# Reshaping a helical minibinder against a DUF3224 domain-containing protein

The starting design is a 92-residue minibinder that rests three helices against the strands and loops of its target, a DUF3224 domain-containing protein.

Target sequence: MLGEQIGQEQGETTGIRVLSTDGGHPVMEASFQAAGTLLGVEVKDMGTYESVVRADGTLFGEGQGVSMAKDGETVTWHGSGVGRFDETGAIEWRGALFFETVAPTFARLTGIAGLFEFRVEENGKATAKLYEWK

Starting binder sequence: SEEKLKEIMELVLEKAGDLLGEDKKEYEEAVEKGDFKKLKRILIKEGKKHPEEMSDVYRGVMMVLHVFLIQGGDSPDLEKLENAELEFLKNQ

Predicted structure:
Amino acid sequence: MLGEQIGQEQGETTGIRVLSTDGGHPVMEASFQAAGTLLGVEVKDMGTYESVVRADGTLFGEGQGVSMAKDGETVTWHGSGVGRFDETGAIEWRGALFFETVAPTFARLTGIAGLFEFRVEENGKATAKLYEWK
Amino acid sequence: SEEKLKEIMELVLEKAGDLLGEDKKEYEEAVEKGDFKKLKRILIKEGKKHPEEMSDVYRGVMMVLHVFLIQGGDSPDLEKLENAELEFLKNQ
């Protein structure tokens, strides 16, 4: 089911905003930047996601971003996931991403569902791994 | 602010302190010292034991702690979040 790893990135949270406090249930926005590889190509990535803590203590998030190679080729992604606080206080996210691009280097991504692992530590550092769902 | 975060953590103790069990003393000491990392870890641990009973306290407080630890200091968004959480807890 889970295919090969097709990407990995390391980065940091660059901003956090409160979008809503209605009913004592805050909706948060977070942004990040990262660098790593996607299909073996070096990329820089920037993303923004919303998150809420659900009644069962898990988080639900939805987000989007762009991966940019040095030659100017880009791919956009969007998706959603579920997060949990772990014993170290980090948030561990798992979910799915979908891609759009006209760049030849990344073209095959438009035909897959990506599965991601995304970890945000208490100091704002972030790491991600991306897998192809086969 | 740190002052508002301490007030939030004191309200958690008032509203849900009985759920902390043996961790209550460690929690109280951490509030006094301003050890917000330890407070977060205690709440993660106890939230797993009492998910339904801790749900309302857990949801907002954990986000305030997480944001405070990432950003540090004061920001308009952190203050907004802290004020909303204080009002929520006071009405529980």

Binder helix 4 runs across the site, from the target's A55 at one end to its I16 and E122 at the other. On one flank, helix 3 meets the target's F85, T88 and G89 and forms salt bridges with E122. On the other, helix 5 lies along the target's R17, V18 and the loop that follows them.

All structures and binding effects here come from computer models, and none is an experimental measurement. Each variant is compared with the best design so far, called the reference.

## D77E

What does a slightly longer acid do on helix 5? The binder's D77 leans on the target's R17 and hydrogen-bonds to the backbone of V18.

With glutamate, the modelled interface improves, and this variant becomes the reference. E77 keeps both interactions and also packs against V18. The extra methylene probably lets it cover some of the valine without giving up the hydrogen bond.

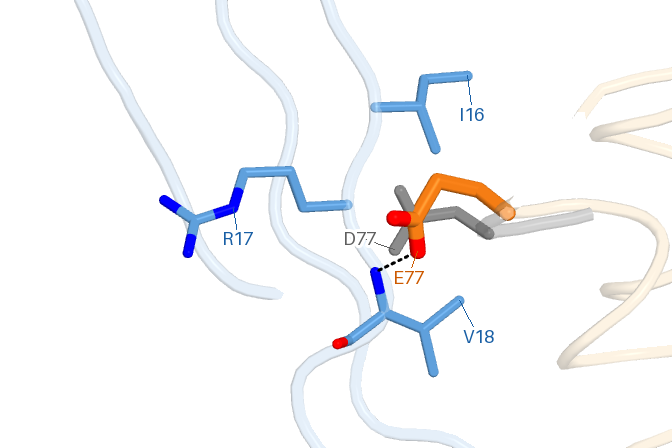
D77E beside the target's I16, R17 and V18, with the old side chain in gray, the new one in orange and target residues in blue. These views use one predicted model apiece and draw its polar contacts as dashes; the text goes by what most predictions agree on, which may be fewer bonds.

## E77G

What if that side chain is removed altogether? Glycine replaces the binder's E77, which contacts the target's R17 and V18.

Predicted binding is sharply reduced, so E77 stays. G77 only grazes V18, and the binder's I70 loses its contacts with the target's E122. Lost packing is a likely cause, and glycine's flexibility may also weaken the helix.

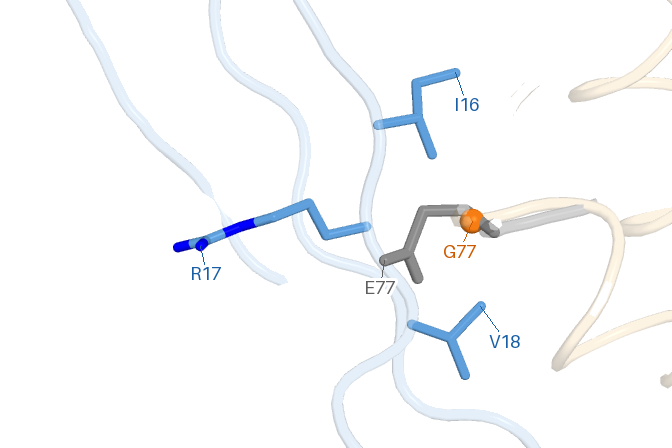
E77G with the target's I16, R17 and V18.

## D56H

How does histidine compare with aspartate at binder position 56? In the reference, this helix 4 residue hydrogen-bonds to the target's H25.

The two come out about level in the prediction, and D56 is retained. H56 makes no lasting contact with the target, which suggests that the original hydrogen bond contributes little.

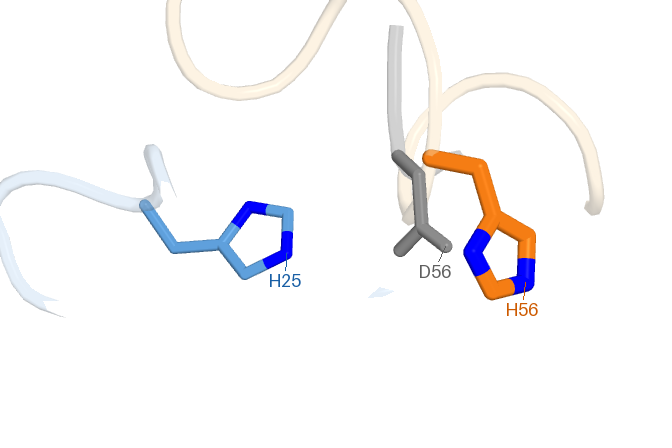
D56H near the target's H25.

## K80V

What happens when a long, charged residue becomes a short, nonpolar one? The binder's K80, on helix 5, rests against the target's V18.

Predicted binding is essentially unchanged, and the reference keeps lysine. V80 still touches V18, so that contact seems not to need a charge. The binder's E77 loses its R17 contact and its hydrogen bond to V18, hinting that its packing against V18 matters more than either.

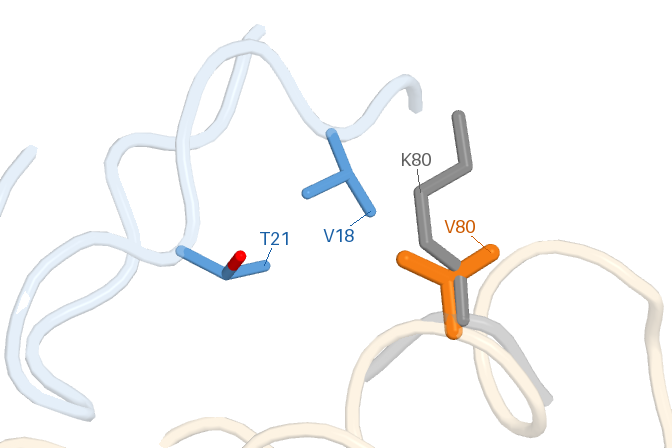
K80V alongside the target's V18 and T21.

## R59K

Does it matter which residue supplies a positive charge? The binder's R59, on helix 4, lies against the target's H25, V53, R54 and A55 and hydrogen-bonds to the V53 backbone.

The lysine variant is a poorer predicted binder and is set aside. K59 still reaches H25, V53 and A55, but loses R54 and the hydrogen bond. Arginine's broad guanidinium group, with its several donors, probably suits this spot better than a single amine.

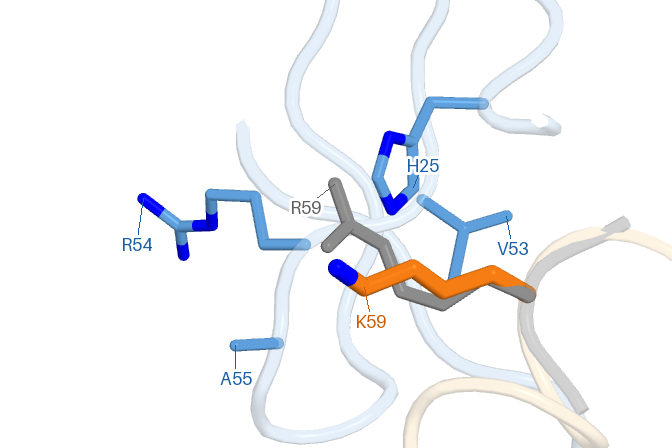
R59K among the target's H25, V53, R54 and A55.

## M62Q and V67A

What follows when one helix 4 residue becomes polar and another becomes smaller? The binder's M62 contacts the target's F85, while its V67 contacts the target's I16.

The pair comes out behind in the prediction, and neither is kept. Q62 remains against F85, A67 hardly reaches I16, and the binder's E77 no longer packs against V18. Weaker hydrophobic contact is a plausible explanation, though the effects of the two replacements cannot be separated.

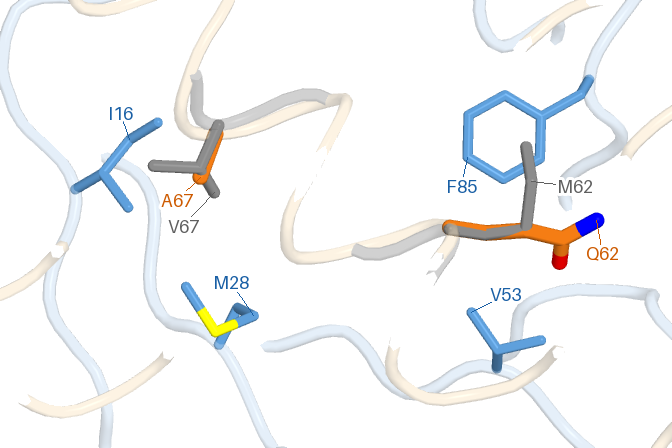
M62Q and V67A with the target's I16, M28, V53 and F85.

## M63R and L69E

How does the site respond to two new charges on helix 4? The binder's M63 sits on the target's P26 and M28, and its L69 touches the target's E122.

The modelled interface deteriorates badly, leaving the reference as it is. R63 keeps the old contacts, reaches the target's V53 and hydrogen-bonds to its S51, but brings a charge into a largely nonpolar patch. E69 puts a negative charge close to that of E122. Either mismatch, or both, could outweigh the new hydrogen bonds.

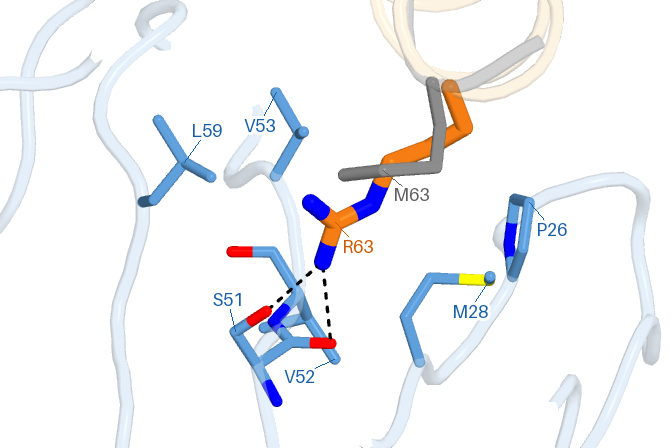
M63R with the target's P26, M28, S51, V52, V53 and L59.

## L69F

What about an aromatic ring at position 69? Phenylalanine replaces the binder leucine that touches the target's E122.

This replacement is predicted to stabilize the complex, and it joins D77E in the reference. F69 still lies against E122, which gains a salt bridge from the binder's K37, and the binder's M63 extends to the target's V53 and F85. In exchange, the binder's H66 loses F85 and its I70 loses E122. The benefit may come from this resettling of neighbors around the larger, uncharged side chain.

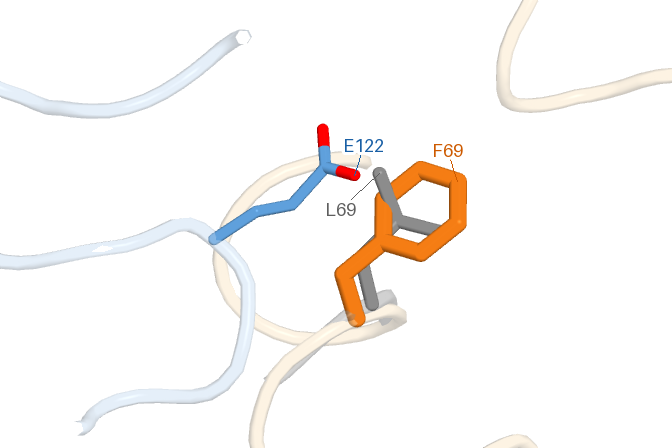
L69F next to the target's E122.

## L81I

Does side-chain branching matter on helix 5? The binder's L81 nestles among the target's V18, P26 and M28.

Isoleucine makes no appreciable difference to predicted binding, so leucine stays. I81 touches the same three residues, and the patch appears to accept either hydrophobic shape.

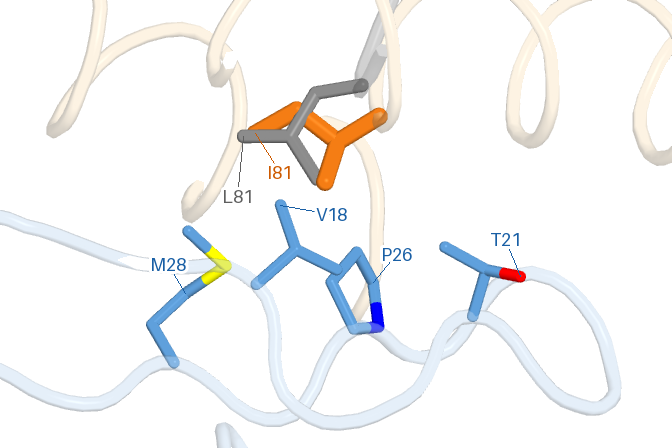
L81I with the target's V18, T21, P26 and M28.

## Y58I and G60I

What do two isoleucines do to helix 4? The binder's Y58 contacts the target's V53, G57 and F85, while its G60 just brushes the target's G24 and P26.

The variant falls far behind in the prediction and is dropped. I60 packs against G24 and P26, but I58 has no stable partner, and the binder's R59 loses its H25 contact and its hydrogen bond to V53. The missing ring, the added bulk against the loop, or both may be responsible.

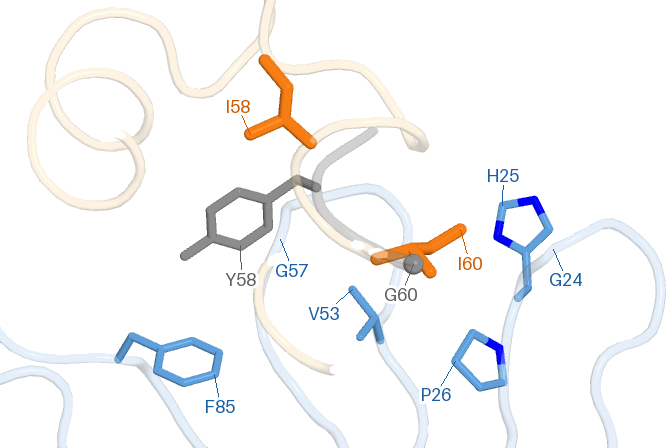
Y58I and G60I with the target's G24, H25, P26, V53, G57 and F85.

## H66Q

How does an amide compare with a histidine ring? The binder's H66, on helix 4, rests on the target's I91.

Predicted binding is reduced, and H66 remains. Q66 only skims the target's F85 and I91, and the salt bridge from the binder's K37 to E122 disappears. That indirect loss may contribute, but the contacts do not settle the cause.

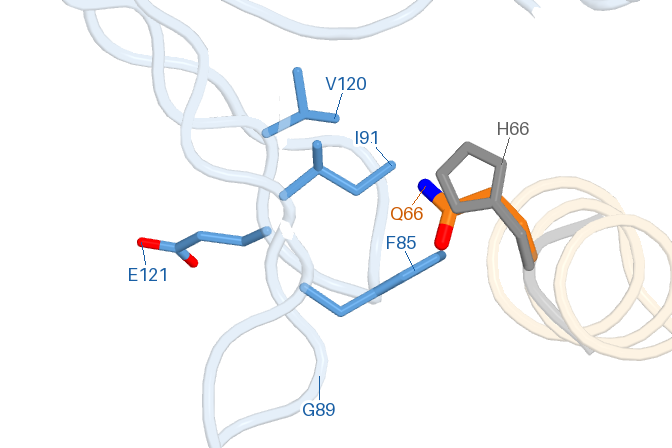
H66Q near the target's F85, G89, I91, V120 and E121.

## E52R

What does a charge reversal do at the edge of the interface? The binder's E52, early in helix 4, makes only glancing contact with the target's A55.

Predicted binding stays about the same, and the reference is unaltered. R52 touches A55 just as lightly, which may be why its charge makes little difference.

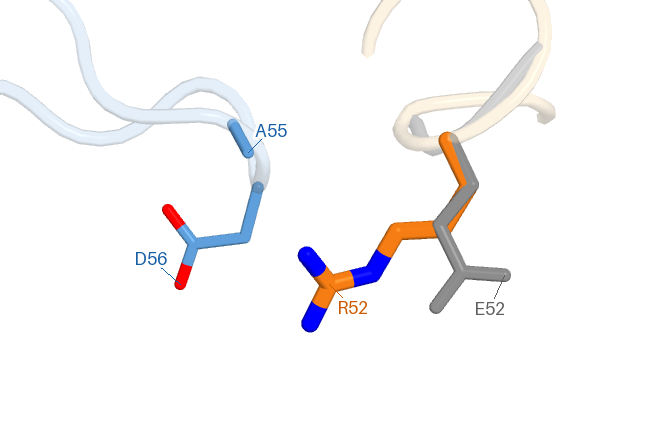
E52R near the target's A55 and D56.

## E52R and Q92I

What if the same reversal comes with a replacement at the binder's C-terminus? E52 sits at the fringe of the target's A55, and Q92 has no persistent contact with the target.

Together they give a better predicted binder, and both enter the reference. R52 still only grazes A55 and I92 finds no regular partner, so the contacts do not explain the gain. Since E52R alone is neutral, the difference presumably comes from Q92I or from the combination.

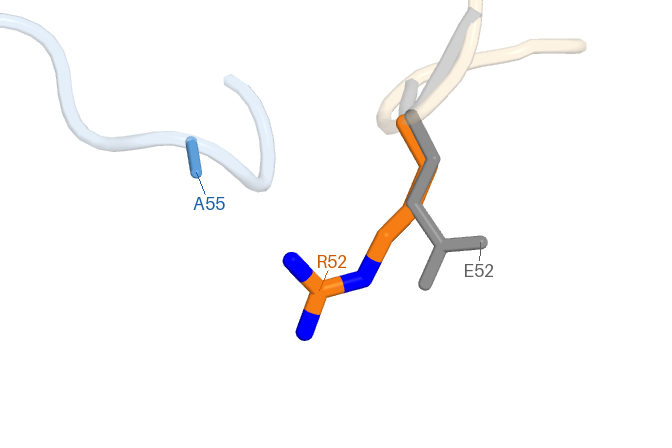
E52R, from the paired variant, beside the target's A55.

## Y58Q

What happens when position 58 changes on its own? Glutamine replaces the binder tyrosine that now lies against the target's V53 and G57.

The replacement is predicted to destabilize the complex severely, and Y58 is kept. Q58 makes no sustained contact, and the whole binder sits differently on the target. The ring probably helps fix the orientation of helix 4, which also fits the earlier variant containing Y58I.

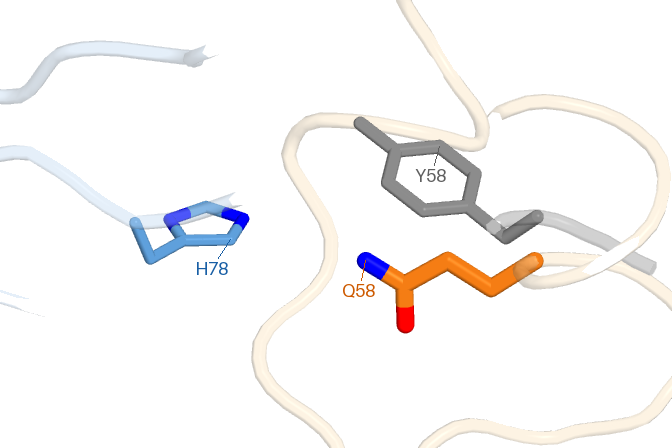
Y58Q with the target's H78, showing the old binder superimposed on the new pose.

## F88H

How does a smaller, more polar ring fare late in helix 5? The binder's F88 covers the target's loop residues G23 and G24.

The modelled interface is neither better nor worse, and F88 stays. H88 keeps G24 and gives up G23, suggesting that either flat ring can serve against this loop.

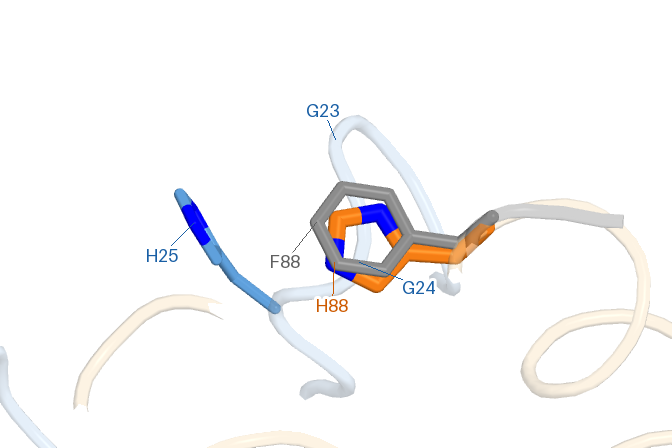
F88H against the target's G23, G24 and H25.

## H66T and F88H

What if that histidine is paired with threonine at position 66? In the reference, the binder's H66 touches the target's I91, and its F88 touches G23 and G24.

The prediction is roughly a tie, and neither replacement is adopted. H88 again keeps G24, while T66 scarcely reaches the target's F85 and I91. Close contact with I91 therefore seems dispensable here. Unlike H66Q, this variant preserves the salt bridge between the binder's K37 and E122, which might account for the difference.

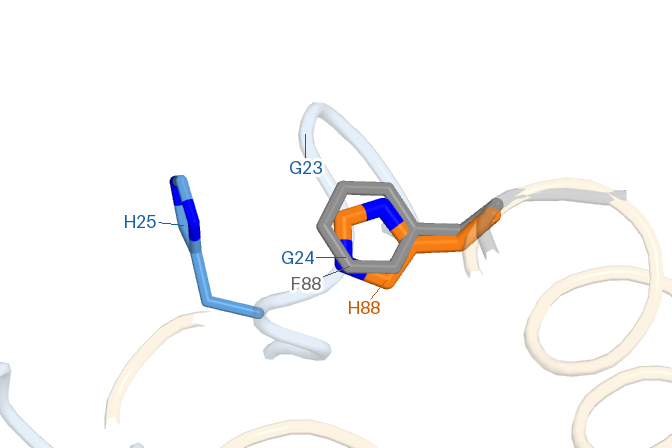
F88H, from the paired variant, with the target's G23, G24 and H25.

## The design with D77E, L69F, E52R and Q92I

The best design carries these four replacements. It is a far better predicted binder than the starting design, and its interface is modelled with confidence.

Final binder sequence: SEEKLKEIMELVLEKAGDLLGEDKKEYEEAVEKGDFKKLKRILIKEGKKHPREMSDVYRGVMMVLHVFFIQGGDSPELEKLENAELEFLKNI

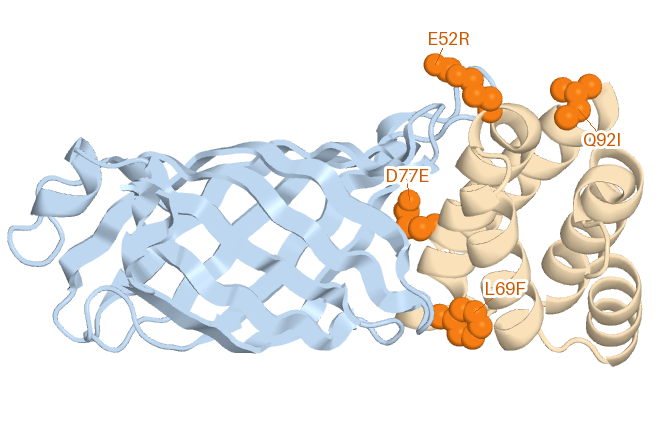
The final complex, with the target in pale blue, the binder in pale orange and the side chains that differ from the start as orange spheres.

## What this target wants from a binder

The predictions favor a helix 4 anchored by tyrosine at 58 and arginine at 59, which together engage the target from V53 to G57. They also favor nonpolar residues at binder positions 62, 63 and 67, facing the target's F85, M28 and I16, although that evidence comes from paired replacements.

Around the target's E122, the preferred arrangement is phenylalanine at binder position 69, with K37, K40 and R41 supplying salt bridges from helix 3. On helix 5, the models prefer glutamate at 77, long enough to pack against the target's V18. Binder positions 56, 80, 81 and 88 tolerate the replacements tried, and R52 with I92 helps for reasons the contacts leave open.

The predictions argue against removing the ring at 58, and against lysine at 59, glutamine at 66 or glycine at 77. With less certainty about the individual residues, they also discourage bulk at 60, a charge at 63 and an acid at 69 beside the target's E122.